Q: Which surface of the target does this binder cover?

A: It covers a helical face, the neighboring strands and nearby loop residues, where acidic side chains lie beside hydrophobic ones. The target is a HicB-like antitoxin domain protein from Candidatus Berkelbacteria. Every structure and outcome here is computed rather than measured.

Q: The target sequence is: MRNSYKKGNITVFVYPENSKFIGVCLELDIVEEGNNLEQVKNILSDAVKTHVEIVIKNKLSKNLLNRPAPKEYWDRFFSYLATIKQMKKNVMQQEVQPTLVSTIPFGSLTPC

The starting binder, a nanobody, is: DVQLVESGGGLVQPGGSLRLSCAASGRTFSTLNFGWFRQAPGKEREFVVAINVRGLTIDAVSLEGRFTISRDNAKNTVYLQINSLRPEDTAVYYCASRDALRSGGLRPDSTYDYWGQGTLVTVSS

Numbering runs sequentially along each chain, with no antibody scheme. What do L101W and S103E do together in the binder's CDR3?

A: The candidate ranks worse than the start. L101 rests against target H51, I54 and V55, and S103 against target D29. With both replaced, the binder cannot be placed reliably, and neither change can be singled out.

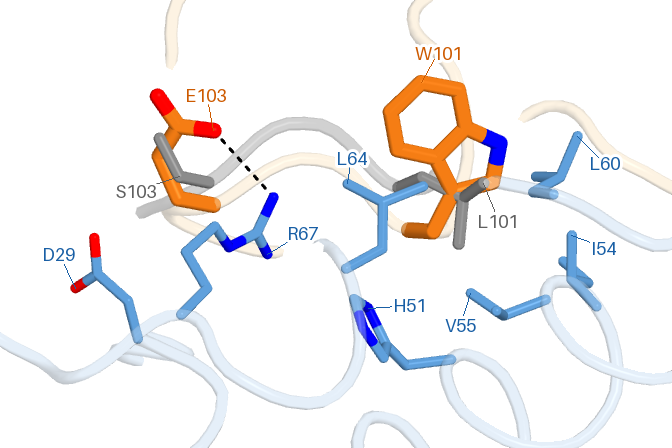
L101W and S103E near target D29, H51, I54 and V55, with old side chains gray, new ones orange and target residues blue. These views use one predicted model apiece and draw its polar contacts as dashes; the text follows the consensus of the predictions, so the two can differ.

Q: What about L101D alone?

A: It is predicted to bind far more weakly, and no dependable pose emerges. Aspartate probably cannot replace leucine on the mostly hydrophobic patch around target I54, where burying a charge would be costly.

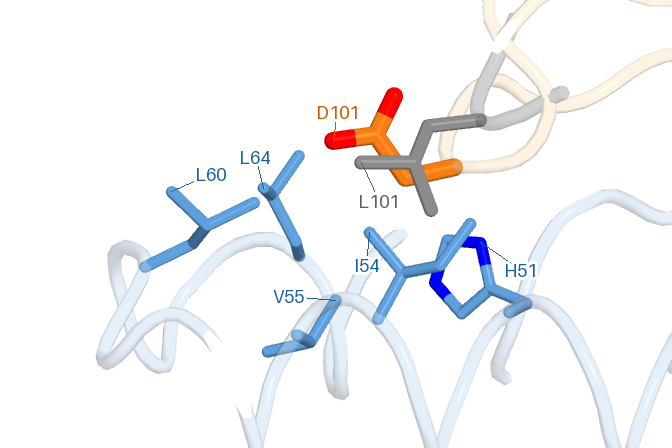
L101D beside target H51, I54 and V55.

Q: And R107N, further along CDR3?

A: It comes out behind in the prediction. Arginine forms a salt bridge to target E33, hydrogen-bonds to Y73 and lies against V31 and E32. The shorter, neutral asparagine only touches E33, and binder G104 loses its backbone bond to target D29.

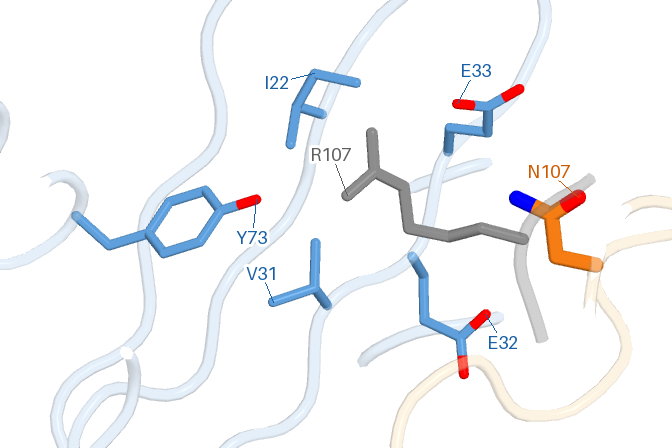
R107N beside target V31, E32, E33 and Y73.

Q: How does G105K fare?

A: It is a poorer predicted binder. The glycine only grazes target V31 and E32, and with lysine the pose becomes uncertain. This stretch of CDR3 may need glycine's small size or flexibility.

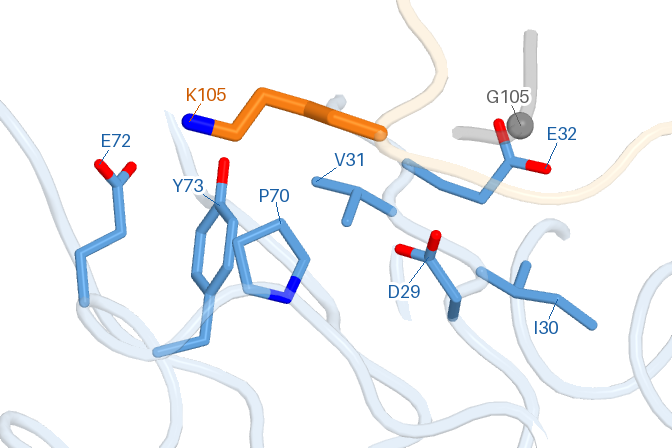
G105K laid onto the earlier pose, near target D29, V31 and E32.

Q: What does S103W do?

A: It ranks worse. Serine sits against target D29, whereas the tryptophan candidate has no trustworthy placement, suggesting little room for a large ring.

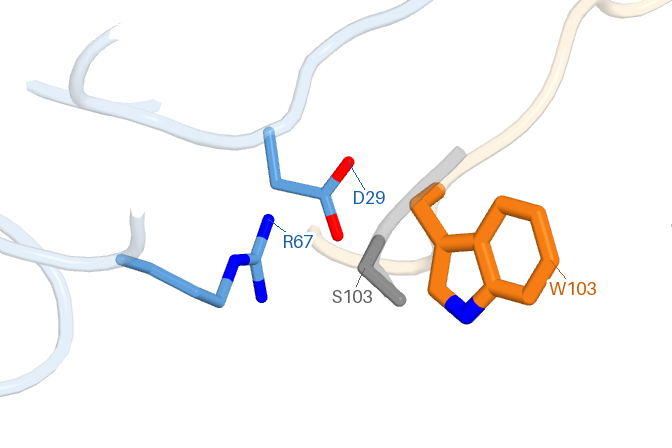
S103W beside target D29 and R67.

Q: In CDR2, what about R54W?

A: It falls far behind in the prediction, with no settled pose. R54 forms salt bridges to target D46 and E53 and a hydrogen bond to T50. Tryptophan lacks the positive charge that seems to suit this acidic helix.

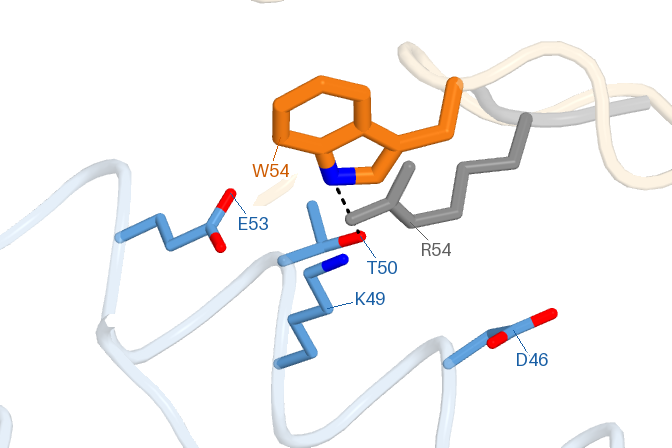
R54W beside target D46, T50 and E53.

Q: And L106D in CDR3?

A: It ranks about the same, so the start remains the running best. Leucine's backbone bonds to target E32, while aspartate makes no lasting contact. Binder S103 and R107 lose some packing, but G105 gains a backbone bond to target D29 and R107 a salt bridge to target E17, which may compensate.

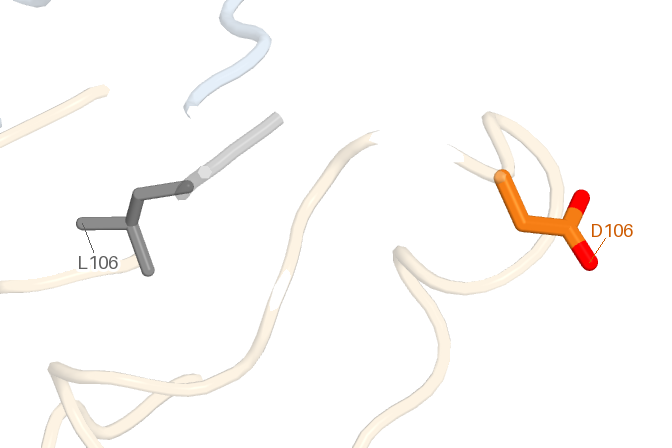
L106D, with the old binder laid onto the new pose and no target residue near enough to draw.

Q: How about R54Y?

A: It is a far poorer predicted binder. No reliable pose replaces the one in which arginine pairs with target D46 and E53. Tyrosine can hydrogen-bond, but that apparently does not substitute for the charge.

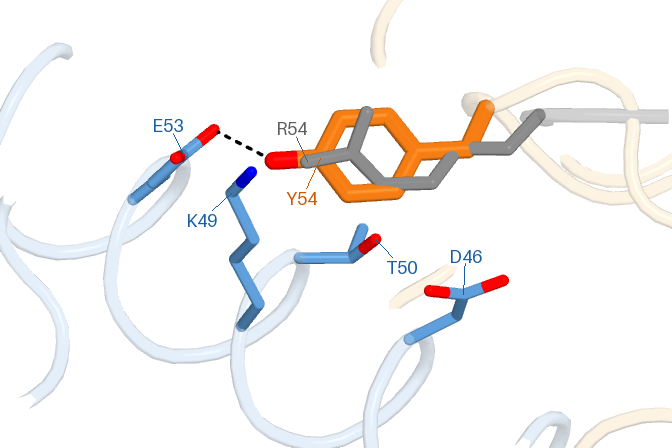
R54Y beside target D46, T50 and E53.

Q: What happens with N52R in CDR2?

A: It is predicted to bind more tightly and becomes the running best. Asparagine hydrogen-bonds to target D46; the longer arginine reaches target E32 for a salt bridge and rests on A47. That pairing seems to outweigh losses in CDR3, namely backbone bonds to target D29 and E32 and the packing of R107 against target V31.

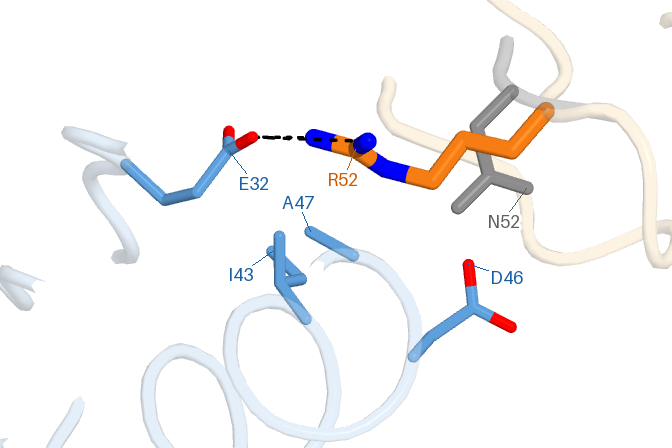
N52R among target E32, D46 and A47.

Q: With R52 kept, what does I58W do?

A: It comes out ahead in the prediction and is carried forward. Both side chains at this CDR2 position lie against target I43, but the broad ring may cover it better. In CDR3, S103 now meets target R67, and the G104 and G105 backbones bond to target D29.

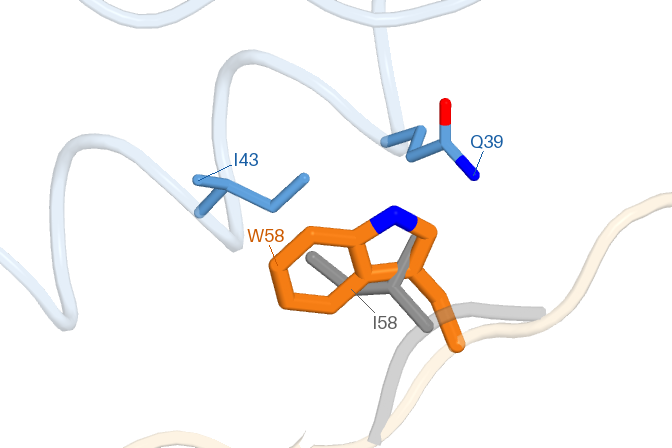
I58W near target Q39 and I43, with the old binder laid onto the new pose.

Q: And G104V?

A: It ranks worse than the running best. Valine touches target V31 in place of glycine's backbone bond to D29. Binder S103 gains a hydrogen bond to target D29 but leaves R67, while the links from G105 to target D29 and from R52 to target D46 disappear. A branched side chain probably disturbs the loop's close fit.

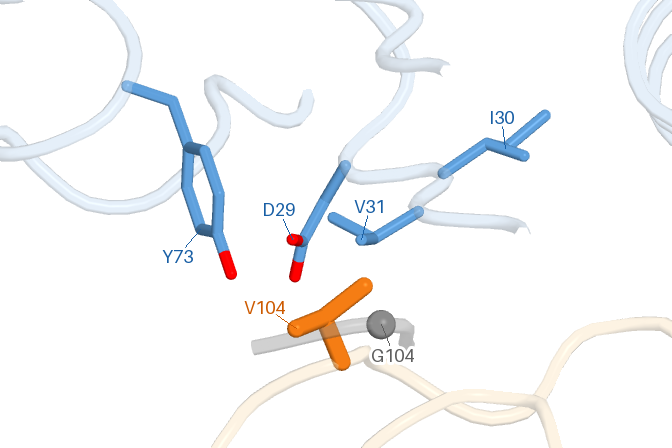
G104V beside target D29, V31 and Y73.

Q: What about V53Y with L101V?

A: The pair is predicted to bind far more weakly. In CDR2, tyrosine keeps valine's contact with target T50 and adds E53 and I54, hydrogen-bonding to E53. Binder V101 still touches target H51 and I54 but lacks leucine's backbone bond to R67, and other CDR3 contacts with target R67, P70 and Y73 vanish. CDR3 may be loosening, though either change could be responsible.

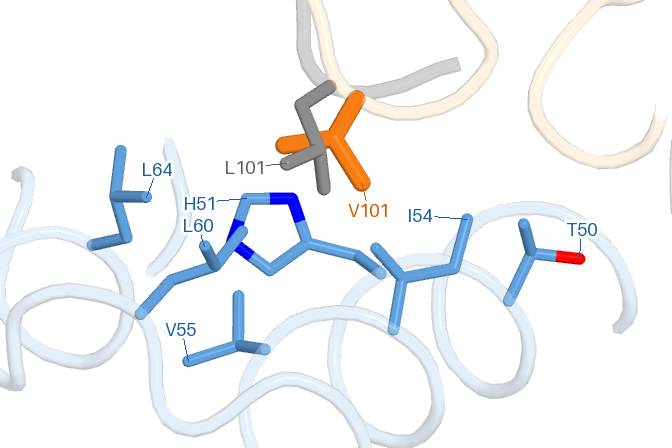
L101V beside target H51, I54 and V55.

Q: What does the reversal R52N do, now that W58 is present?

A: It ranks far worse. Salt bridges to target E32 and D46, both present in the running best, give way to a hydrogen bond to D46, and the pose shifts. CDR3 gains contacts with target V31 and V55, but binder T31, V53 and R54 lose packing along the helix. Arginine therefore seems to help hold the binder's orientation.

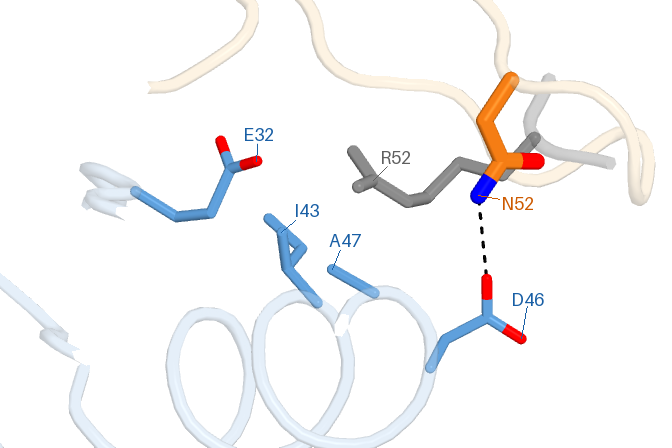
R52N among target E32, D46 and A47.

Q: How do N33Y and S103A fare together?

A: The candidate is a better predicted binder and becomes the running best. In CDR1, N33 has no stable contact, whereas tyrosine reaches target T50. Alanine touches target R67 as serine does. Binder P108 gains packing against target I22, although R52 loses its bridge to target D46 and R54 sits near the like-charged target K49. The added packing may explain the gain, but neither change is isolated.

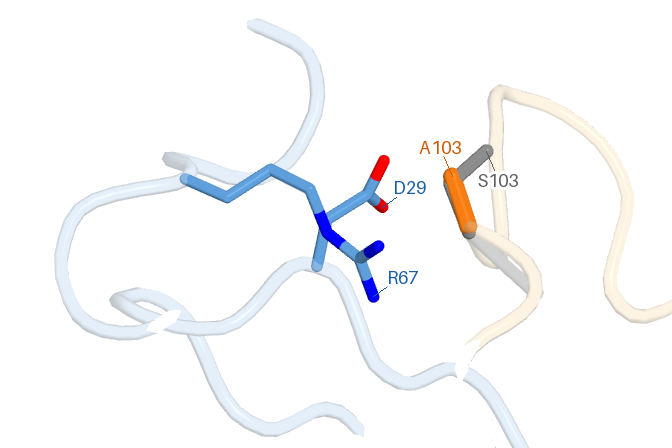
S103A beside target D29 and R67.

Q: On that background, what about T31M with R102Q?

A: They come out far behind in the prediction. In CDR1, methionine keeps threonine's contact with target I54 and adds N58. In CDR3, arginine only brushes target D29 and R67, and glutamine only R67. These small differences do not explain the result, but elsewhere binder Y33 loses target T50, R98 its salt bridge to target E32, and G105 its bond to target D29.

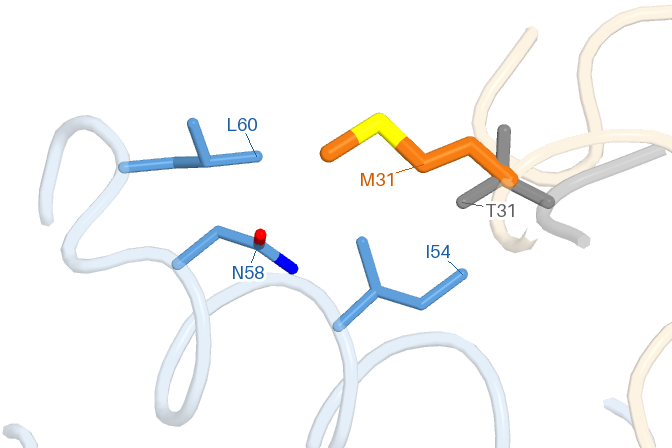
T31M beside target I54, N58 and L60.

Q: And R54I with L106F?

A: This candidate ranks far worse. Isoleucine touches target D46 but cannot make arginine's salt bridges to D46 and E53. Binder L106 lies against target P70 and E72 and bonds to Y73 through its backbone, whereas phenylalanine merely skims target V31 and E32. The same Y33, R98 and G105 contacts disappear again. The lost charge is a likely contributor, given R54W and R54Y, but the share due to L106F is unknown.

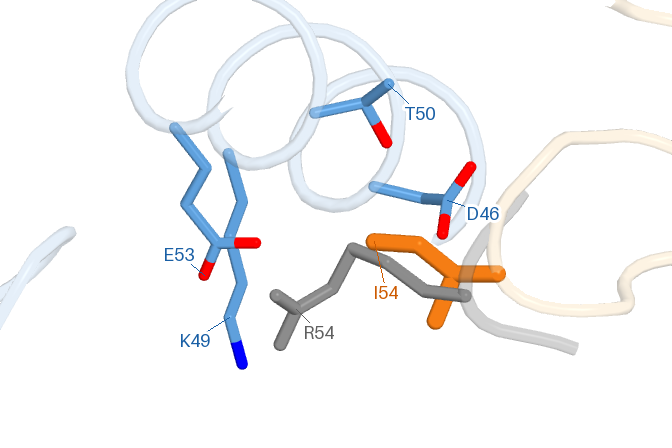
R54I beside target D46, K49, T50 and E53.

Q: What does L56F do in CDR2?

A: It comes out about level in the prediction and is not kept. Like leucine, phenylalanine lies against target I43 and D46, and it adds N42. Binder R107 gains a salt bridge to target E33, while R54 and L106 lose packing against target D46 and E72, respectively. These shifts may cancel out.

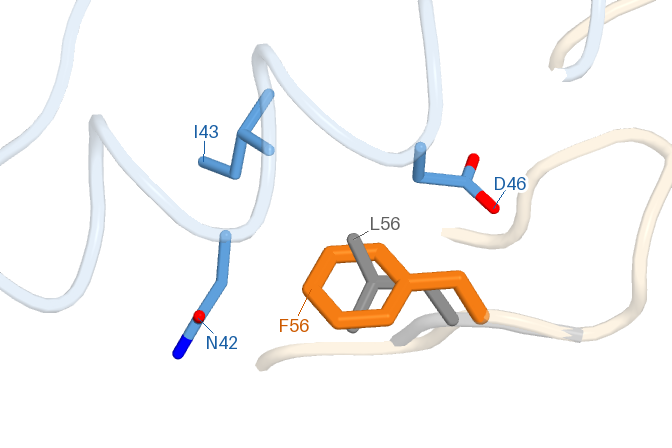
L56F beside target N42, I43 and D46.

Q: Which design is the best overall?

A: The one carrying N33Y, N52R, I58W and S103A. It ranks far better than the start, and its interface is predicted with confidence. Its sequence is: DVQLVESGGGLVQPGGSLRLSCAASGRTFSTLYFGWFRQAPGKEREFVVAIRVRGLTWDAVSLEGRFTISRDNAKNTVYLQINSLRPEDTAVYYCASRDALRAGGLRPDSTYDYWGQGTLVTVSS

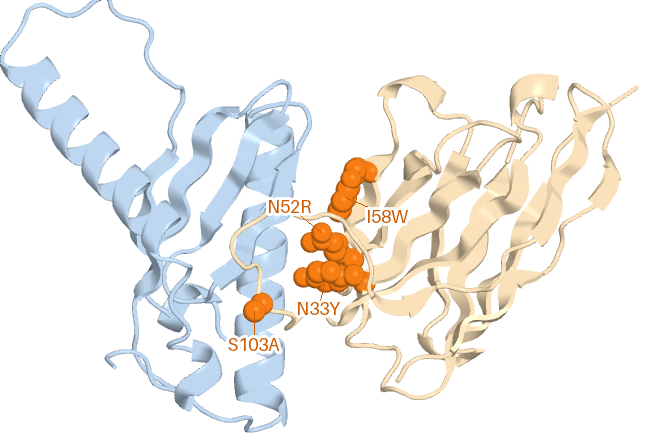
The whole final complex, with the target pale blue, the binder pale orange and side chains that differ from the start as orange spheres.

Q: So what does this target want from a binder?

A: The predictions favor arginines facing its acids: binder R52 toward target E32, which R98 also reaches, and R54 toward target D46 and E53. They also favor hydrophobic cover along the helix, with W58 on target I43 and L101 on target H51 and I54. Binder position 56 accepts leucine or phenylalanine, and Y33 on target T50 is supported only together with A103. In CDR3, they favor a small residue at 103 and glycines at 104 and 105, whose backbones bond to target D29. They disfavor bulk in that stretch, aspartate at 101, aromatic rings at 54, and asparagine in place of arginine at 52 or 107.